The target was guanyl-specific ribonuclease Th1.

Target sequence: DTATCGKVFYSASAVSAASNAACNYVRAGSTAGGSTYPHVYNNYEGFRFKGLSKPFYEFPILSSGKTYTGGSPGADRVVINGQCSIAGIITHTGASGNAFVACGGT

Starting nanobody, numbered sequentially rather than by an antibody scheme: QVQLVESGGGLVQAEGSLRLSCLVSGDISSFLFMGWYRQAPGKQREFVARINYFGIIKYADSVRGRFTISKDNSKKTLYLQMGSLQPEDTAVYYCRLLHEGDYWGQGTQVTVSS

Computed backbone of the complex, before any changes:
């Protein structure tokens, strides 16, 4: 799976790397560096994550291609569930306030 | 709005026991972790114990074997059972919930006299 969030393109390997990092943190019950990521994503926006059950967690995916280890999270997130399945890729880019829209190509 | 309210602190003699409770006003059916932290006078806040959504528990080395964290989802309560208490356990104890946000209680004082 690839994703385009605004003008930022993410390769399948970038998406996979971010989701795997999120999964490791979720299983450990820990966060990256001194951040609050990953954390529960409530899905108030109503995205369809067909076949997947909550809890959902959001974790940054960085335009640099590096795995997030703390610091500024940027606008883009991978969403996984408690079984570490990728639910979606979402972004603040193009959304109002703290809301999300789905990234394209997913 | 999630609110956390700690209770159960107090004065106890060394080698004694206390049970702290943290009542959560919101739904705790999903979360990343819940935990306890403490801050002694003049010191930085330090990790004590946490439990994640799947029941995996971690303790600080200084409390391992003496403290037990648990939760009761039906009562929306996180517990810290503290045994073999020593004067160096004296601190304000804080409950923490990492959900969609990072929530902290106001703290409860534990004082262990020698």
């Amino acid at each position: 799976d690839t994703a385009t969030c605004g003008k930022v393109f993410y390769s399948a390997s970038a998406v996979s790397a971010a989701s795997n990092a999120a999964c490791n943190y979720v299983r450990a019950g820990s966060t990256a560096g001194g951040s609050t990521y990953p954390h529960v994503y409530n899905n108030y926006e109503g995205f369809r994550f067909k076949g997947l059950s909550k809890p959902f967690y959001e974790f940054p995916i960085l335009s640099s291609g590096k795995t997030y280890t703390g610091g500024s999270p940027g606008a883009d997130r991978v969403v996984i569930n408690g079984q570490c399945s990728i639910a979606g890729i979402i972004t603040h880019t193009g959304a109002s306030g703290n809301a999300f829209v789905a990234c394209g190509g997913t | 709005q999630v609110q956390l309210v700690e209770s159960g602190g107090g004065l106890v003699q060394a080698e004694g026991s206390l049970r702290l409770s943290c009542l959560v006003s919101g739904d705790i059916s999903s979360f990343l972790f819940m935990g306890w932290y403490r801050q002694a006078p003049g010191k930085q806040r330090e990790f004590v114990a946490r439990i994640n959504y799947f029941g995996i528990i971690k303790y600080a080395d200084s409390v391992r074997g003496r403290f037990t964290i648990s939760k009761d989802n039906s009562k929306k309560t996180l517990y810290l059972q503290m045994g073999s208490l020593q004067p160096e356990d004296t601190a304000v104890y804080y409950c923490r919930l990492l959900h969609e946000g990072d929530y902290w209680g106001q703290g409860t004082q534990v004082t262990v006299s020698s």

Every structure and every change in binding described here was predicted by computation, and none was measured.

The first trial combined S30N in the binder's CDR1 with Y53F in CDR2. Both original residues rested against the target's Pro55. Predicted binding was much weaker than for the parent, the best design so far, which was kept. Asn30 and Phe53 still lay against that proline, so the contacts did not explain the loss.

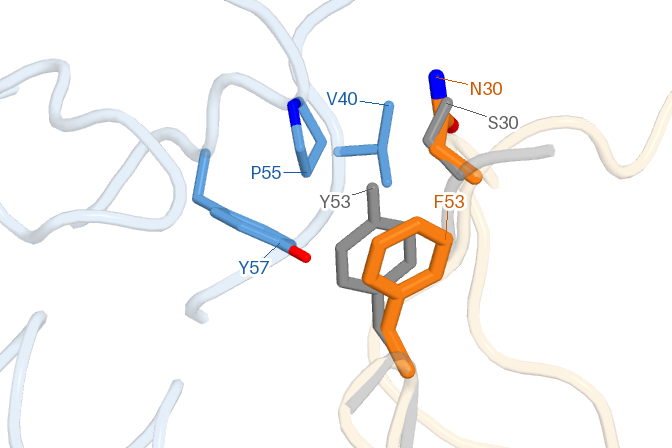
S30N and Y53F near target Val40, Pro55 and Tyr57, with old side chains in gray, new ones in orange and target residues in blue. Throughout, dashed lines are the polar contacts of just the one model drawn; the text follows the consensus of the predictions, so the two can differ.

Trial 2 made L32I and F33H in CDR1. Leu32 nestled against the target's Val26, Pro38 and Tyr57, while Phe33 only grazed target Gly29. Computed binding fell sharply, and the variant could not be placed reliably on the target. Isoleucine branches closer to the backbone than leucine, and histidine is more polar than phenylalanine; either might have disturbed the fit.

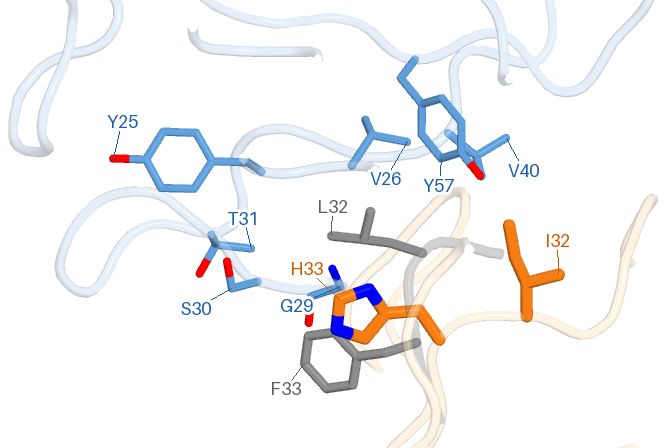
L32I and F33H, overlaid on the parent's pose, near target Val26, Gly29 and Tyr57.

Next came S30L and L32Y, replacing the serine beside target Pro55 and the leucine among target Val26, Pro38 and Tyr57. The pair was predicted to impair binding severely. No dependable pose emerged, perhaps because one or both larger side chains lacked room.

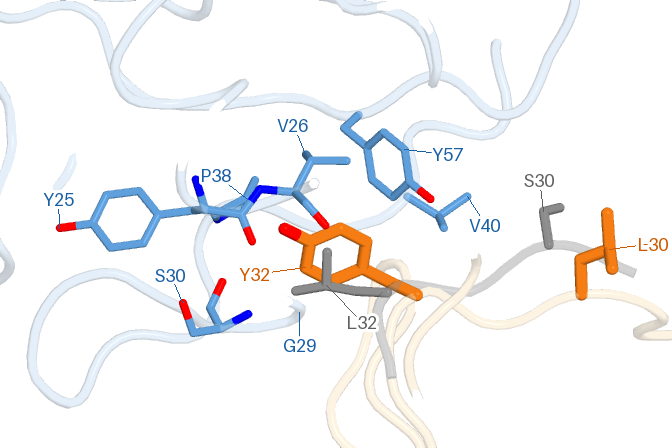
S30L and L32Y, overlaid on the parent's pose, near target Val26, Pro38 and Tyr57.

Trial 4 turned to CDR2 with R50N and I56L. Arg50 hydrogen-bonded to the backbone of target Ala28 and Gly29, where a helix gives way to a loop, and Ile56 brushed target Arg27. This variant ranked far lower, with its position on the target uncertain. Asparagine is much shorter than arginine and may have been unable to reach that backbone, although I56L could also have contributed.

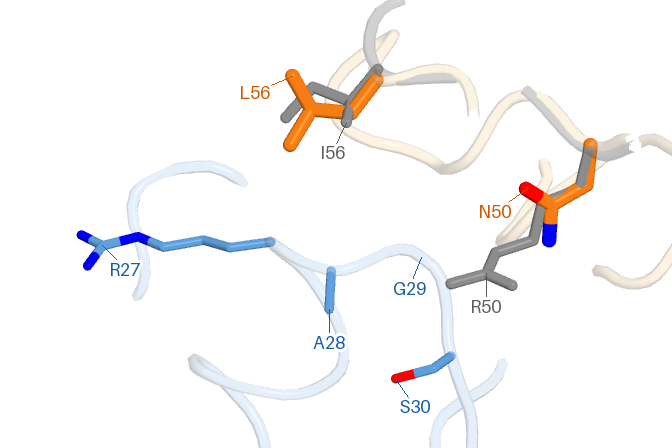
R50N and I56L, overlaid on the parent's pose, near target Arg27, Ala28 and Gly29.

Trial 5 paired F31V in CDR1 with D102N in CDR3. Phe31 made a backbone hydrogen bond to the target's strand residue Tyr57, and Asp102 lay against target Thr36. Predicted affinity dropped steeply, and no trustworthy complex was obtained. Valine retains the backbone groups for such a bond, so the trouble may have been an altered loop shape or the charge removed at 102.

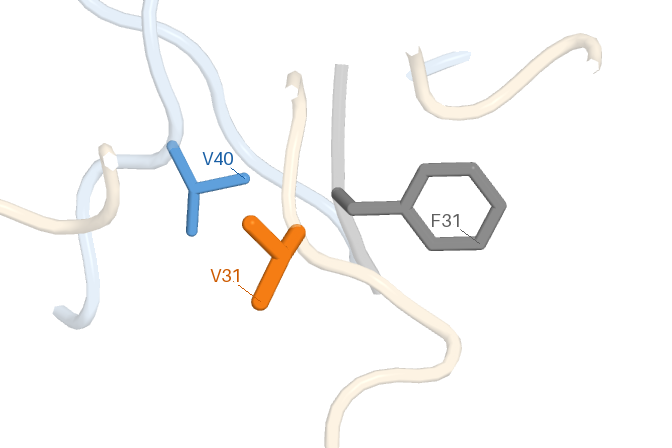
F31V with target Val40.

In trial 6, L32F and L98I replaced the CDR1 leucine touching target Val26, Pro38 and Tyr57 and the CDR3 leucine touching target Thr36. Computed binding went down a long way, leaving no well-defined pose. Both positions stayed hydrophobic, which suggested that shape mattered at one or both.

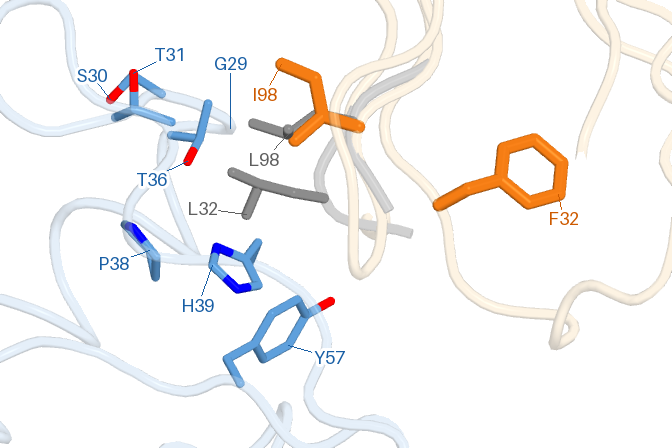
L32F and L98I, overlaid on the parent's pose, near target Thr36, Pro38 and Tyr57.

Trial 7 introduced I28V and S29D in CDR1, where neither original residue had a consistent contact with the target. Predicted binding was stronger, and this variant became the parent. Val28 stayed clear of the target, Asp29 lightly touched target Lys54, and the binder's Asn52 gained a hydrogen bond to the backbone of target Val26. A negative charge near a lysine was a plausible benefit, but the two mutations were never tested apart.

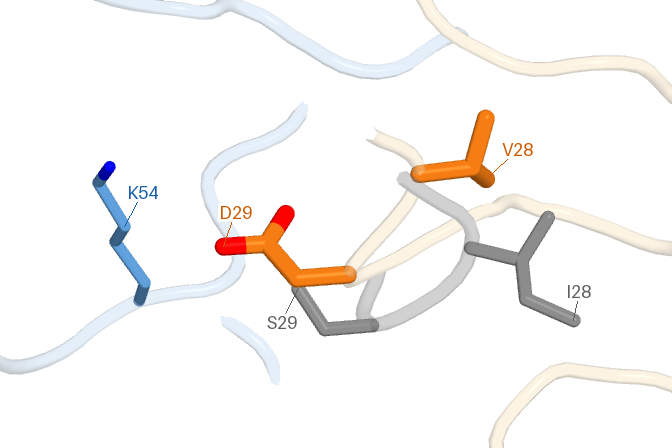
I28V and S29D with target Lys54.

On that parent, trial 8 made F33V and L98M. Phe33 now sat against target Gly29, and Leu98 against target Thr36 and His39. The variant ranked much lower and had no reliable placement. Glycine leaves its backbone exposed for a flat ring to cover, which valine probably could not do as well; the more flexible methionine was another possible cost.

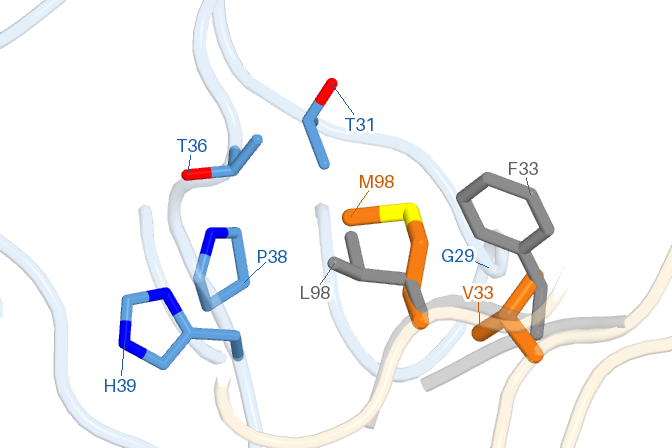
F33V and L98M, overlaid on the parent's pose, near target Gly29, Thr36 and His39.

S30M and L32W followed in trial 9. The binder's Ser30 still adjoined target Pro55, and Leu32 now touched target Gly29 as well as Val26, Pro38 and Tyr57. Predicted affinity fell heavily. The pose was unresolved, and crowding seemed a reasonable guess, since both replacements added considerable bulk.

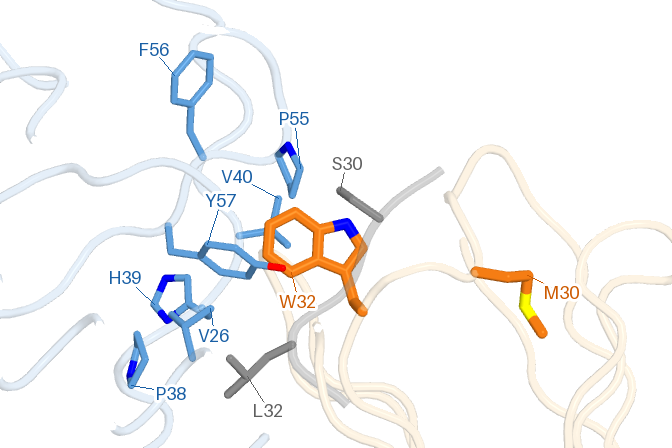
S30M and L32W, overlaid on the parent's pose, near target Val26, Pro38, Pro55 and Tyr57.

Trial 10 combined L32M, at that same hydrophobic patch, with E100K in CDR3. Glu100 by then only skimmed the target's His39, Val40 and Asn42. The mutations were predicted to impair binding greatly, and the complex could not be modelled with confidence. Methionine is close to leucine in size but lacks its fork, while lysine reversed a charge, so either might have been responsible.

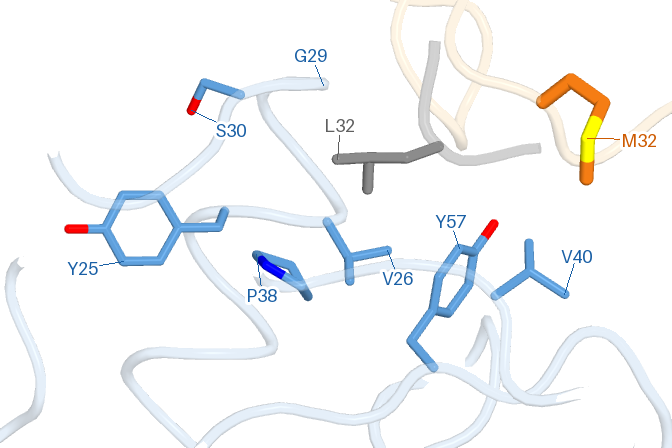
L32M, overlaid on the parent's pose, near target Val26, Gly29, Pro38 and Tyr57.

Trial 11 made L32T and R50K. Leu32 occupied its patch around target Val26 and Tyr57, while Arg50 bonded to the backbone of target Ala28 and Gly29 and leaned on target Gly29 and Ser30. Computed binding went far down. Thr32 traded the leucine's packing for a hydrogen bond to the backbone of target Val40, and Lys50 kept only the bond to Gly29. The binder's Phe33 lost its contact with that glycine, while its Asn52 gained one and its Phe54 met target Val26. These new contacts apparently could not replace leucine's nonpolar surface, arginine's broader hydrogen bonding, or both.

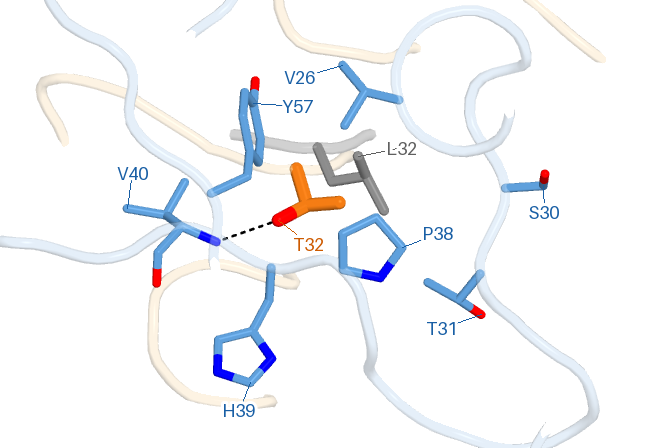
L32T with target Val26, Pro38, Val40 and Tyr57.

In trial 12, F33W and R50L changed two residues that converged on target Gly29, the first by packing and the second also by hydrogen bonding. Predicted binding was far weaker, with no convincing pose. A leucine side chain cannot donate hydrogen bonds, and tryptophan, though aromatic, may have been too large.

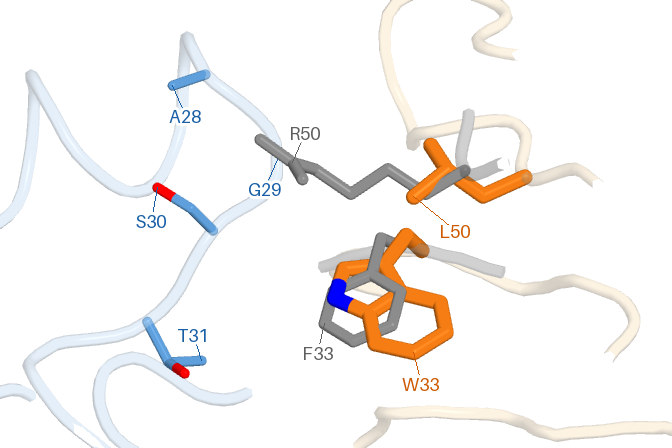
F33W and R50L near target Ala28, Gly29, Ser30 and Thr31.

Trial 13 brought together F31Y in CDR1 and H99Y in CDR3. Phe31 had its backbone bond to target Tyr57, and His99 both lay against target Val40 and hydrogen-bonded to it, backbone to backbone. Predicted affinity rose, and both mutations were carried forward. The tyrosines preserved those interactions, and Tyr99 added a hydrogen bond to target Asn42. Its longer, hydroxyl-tipped side chain offered a likely explanation, though Tyr31 may have shared in the gain.

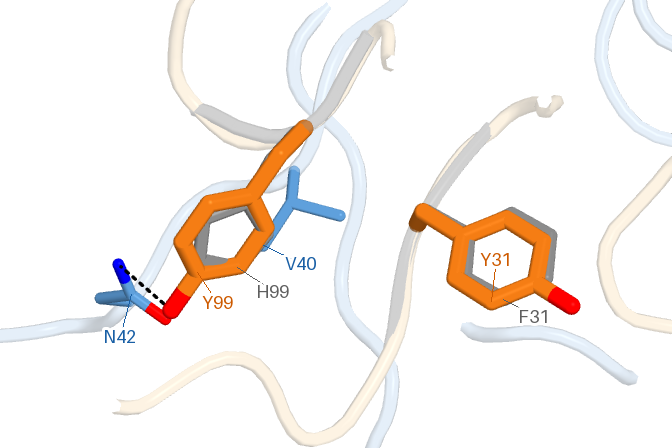
F31Y and H99Y with target Val40 and Asn42.

Trial 14 tried F33T and R50S, replacing the ring against target Gly29 and the arginine bonded to the backbone of target Ala28 and Gly29. It ranked far below the new parent and found no clear position on the target. Such short side chains probably left this stretch of backbone poorly covered.

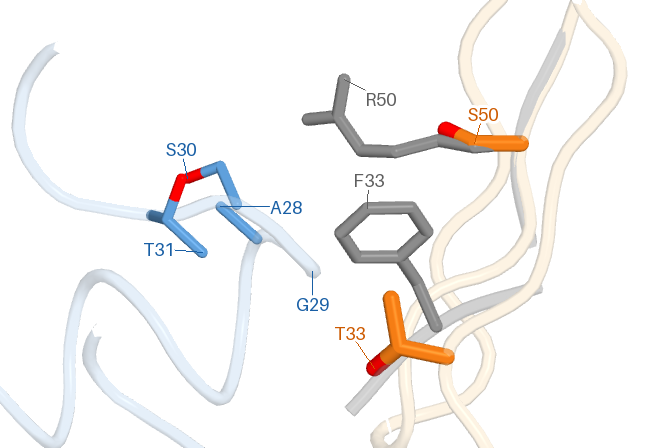
F33T and R50S, overlaid on the parent's pose, near target Ala28, Gly29 and Ser30.

Trial 15 made I56V in CDR2 and G101S in CDR3. Ile56 had only a glancing contact with target Arg27, and Gly101 had no lasting contact at all. Computed binding went up, making this the parent. Val56 still brushed Arg27 and Ser101 stayed off the target, so the contacts offered no explanation. Serine might have stiffened the loop, but that was conjecture.

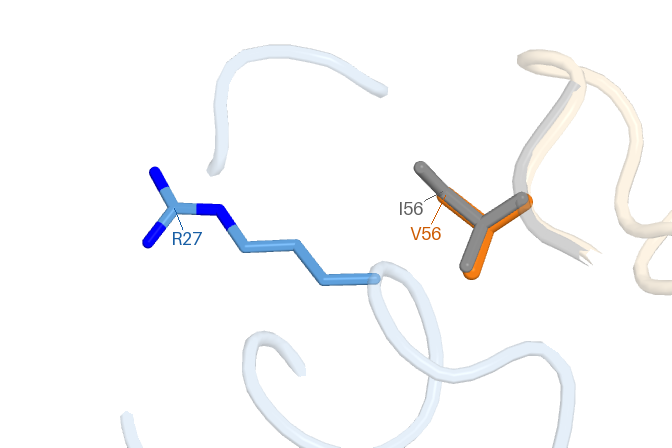
I56V with target Arg27.

F33L and D102S came in trial 16, at the residues resting on target Gly29 and Thr36, respectively. Predicted affinity fell markedly. Both contacts dwindled to a light touch, and the binder's unchanged Leu32 also lost contact with Gly29. The smaller side chains seemed to loosen the packing, with an effect that spread to a neighbour.

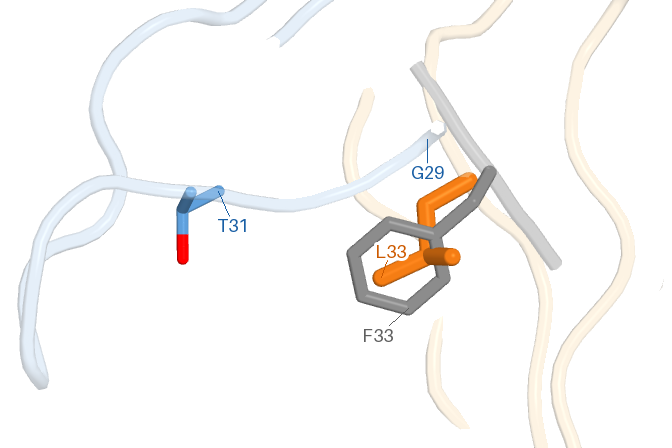
F33L with target Gly29 and Thr31.

Trial 17 combined F33H with E100H. Phe33 covered target Gly29, while Glu100 lay at the fringe of target His39, Val40 and Asn42. Predicted binding was much weaker, and the pose was indeterminate. Histidine at 33 had now accompanied a large loss with two different partners, casting suspicion on the smaller, polar ring without clearing E100H.

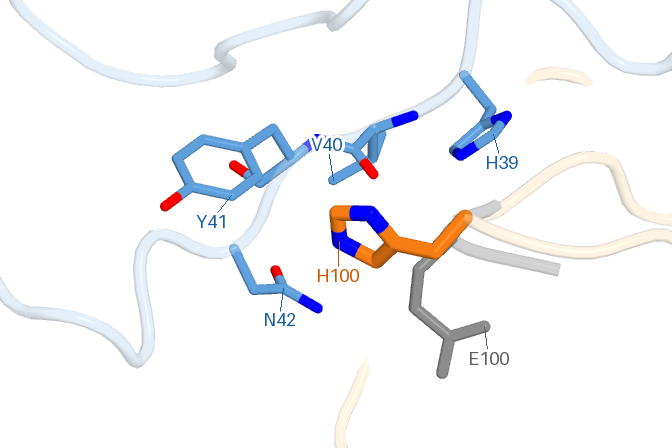
E100H, overlaid on the parent's pose, near target His39, Val40, Tyr41 and Asn42.

The best design overall came from trial 15 and carried I28V, S29D, F31Y, I56V, H99Y and G101S. It ranked far higher than the starting nanobody, and its interface was confidently predicted. In that model, its Asp29 formed a salt bridge with target Lys54.

Final sequence: QVQLVESGGGLVQAEGSLRLSCLVSGDVDSYLFMGWYRQAPGKQREFVARINYFGVIKYADSVRGRFTISKDNSKKTLYLQMGSLQPEDTAVYYCRLLYESDYWGQGTQVTVSS

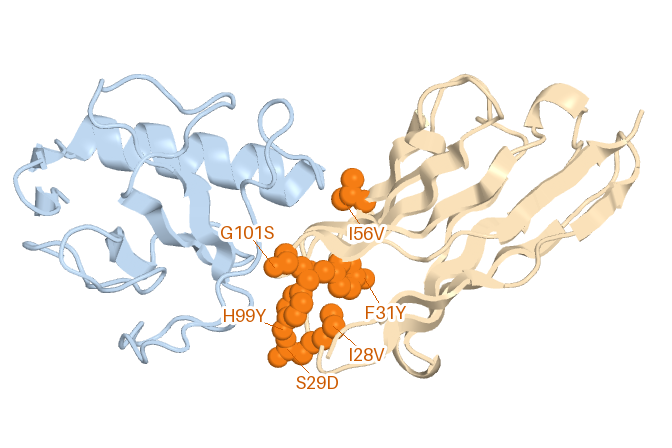
The whole final complex, with the target in pale blue, the binder in pale orange and side chains that differ from the start as orange spheres.

So what did this target want from a binder? The predictions favored a core of Leu32, Phe33 and Arg50. Leucine supplied a forked, nonpolar side chain for target Val26, Pro38 and Tyr57; phenylalanine supplied a nonpolar ring against target Gly29; and arginine supplied a long hydrogen-bond donor for the backbone of target Ala28 and Gly29, with the binder's Asn52 bonding to the nearby backbone of target Val26 and Arg27. Every variant that altered the core ranked far lower, even with conservative replacements, although mutations always came in pairs and individual blame remained an inference.

Around that core, the predictions favored an acidic residue at binder position 29 facing target Lys54, an aromatic residue at 31 with its backbone bond to target Tyr57 intact, and tyrosine at 99 to lie on target Val40 and reach Asn42. Val28, Val56 and Ser101 came with gains but had no clear role at the interface. The binder's Ser30 and Tyr53 against target Pro55, Phe54 against target Gly82, and Leu98 and Asp102 against target Thr36 completed the modelled surface.

On this evidence, the changes to avoid were reshaping the core or Leu98, enlarging the binder's Ser30, and removing the acids at 100 and 102, though the evidence outside the core was thinner. The predictions favored keeping the close-fitting centre and making modest changes at its edges.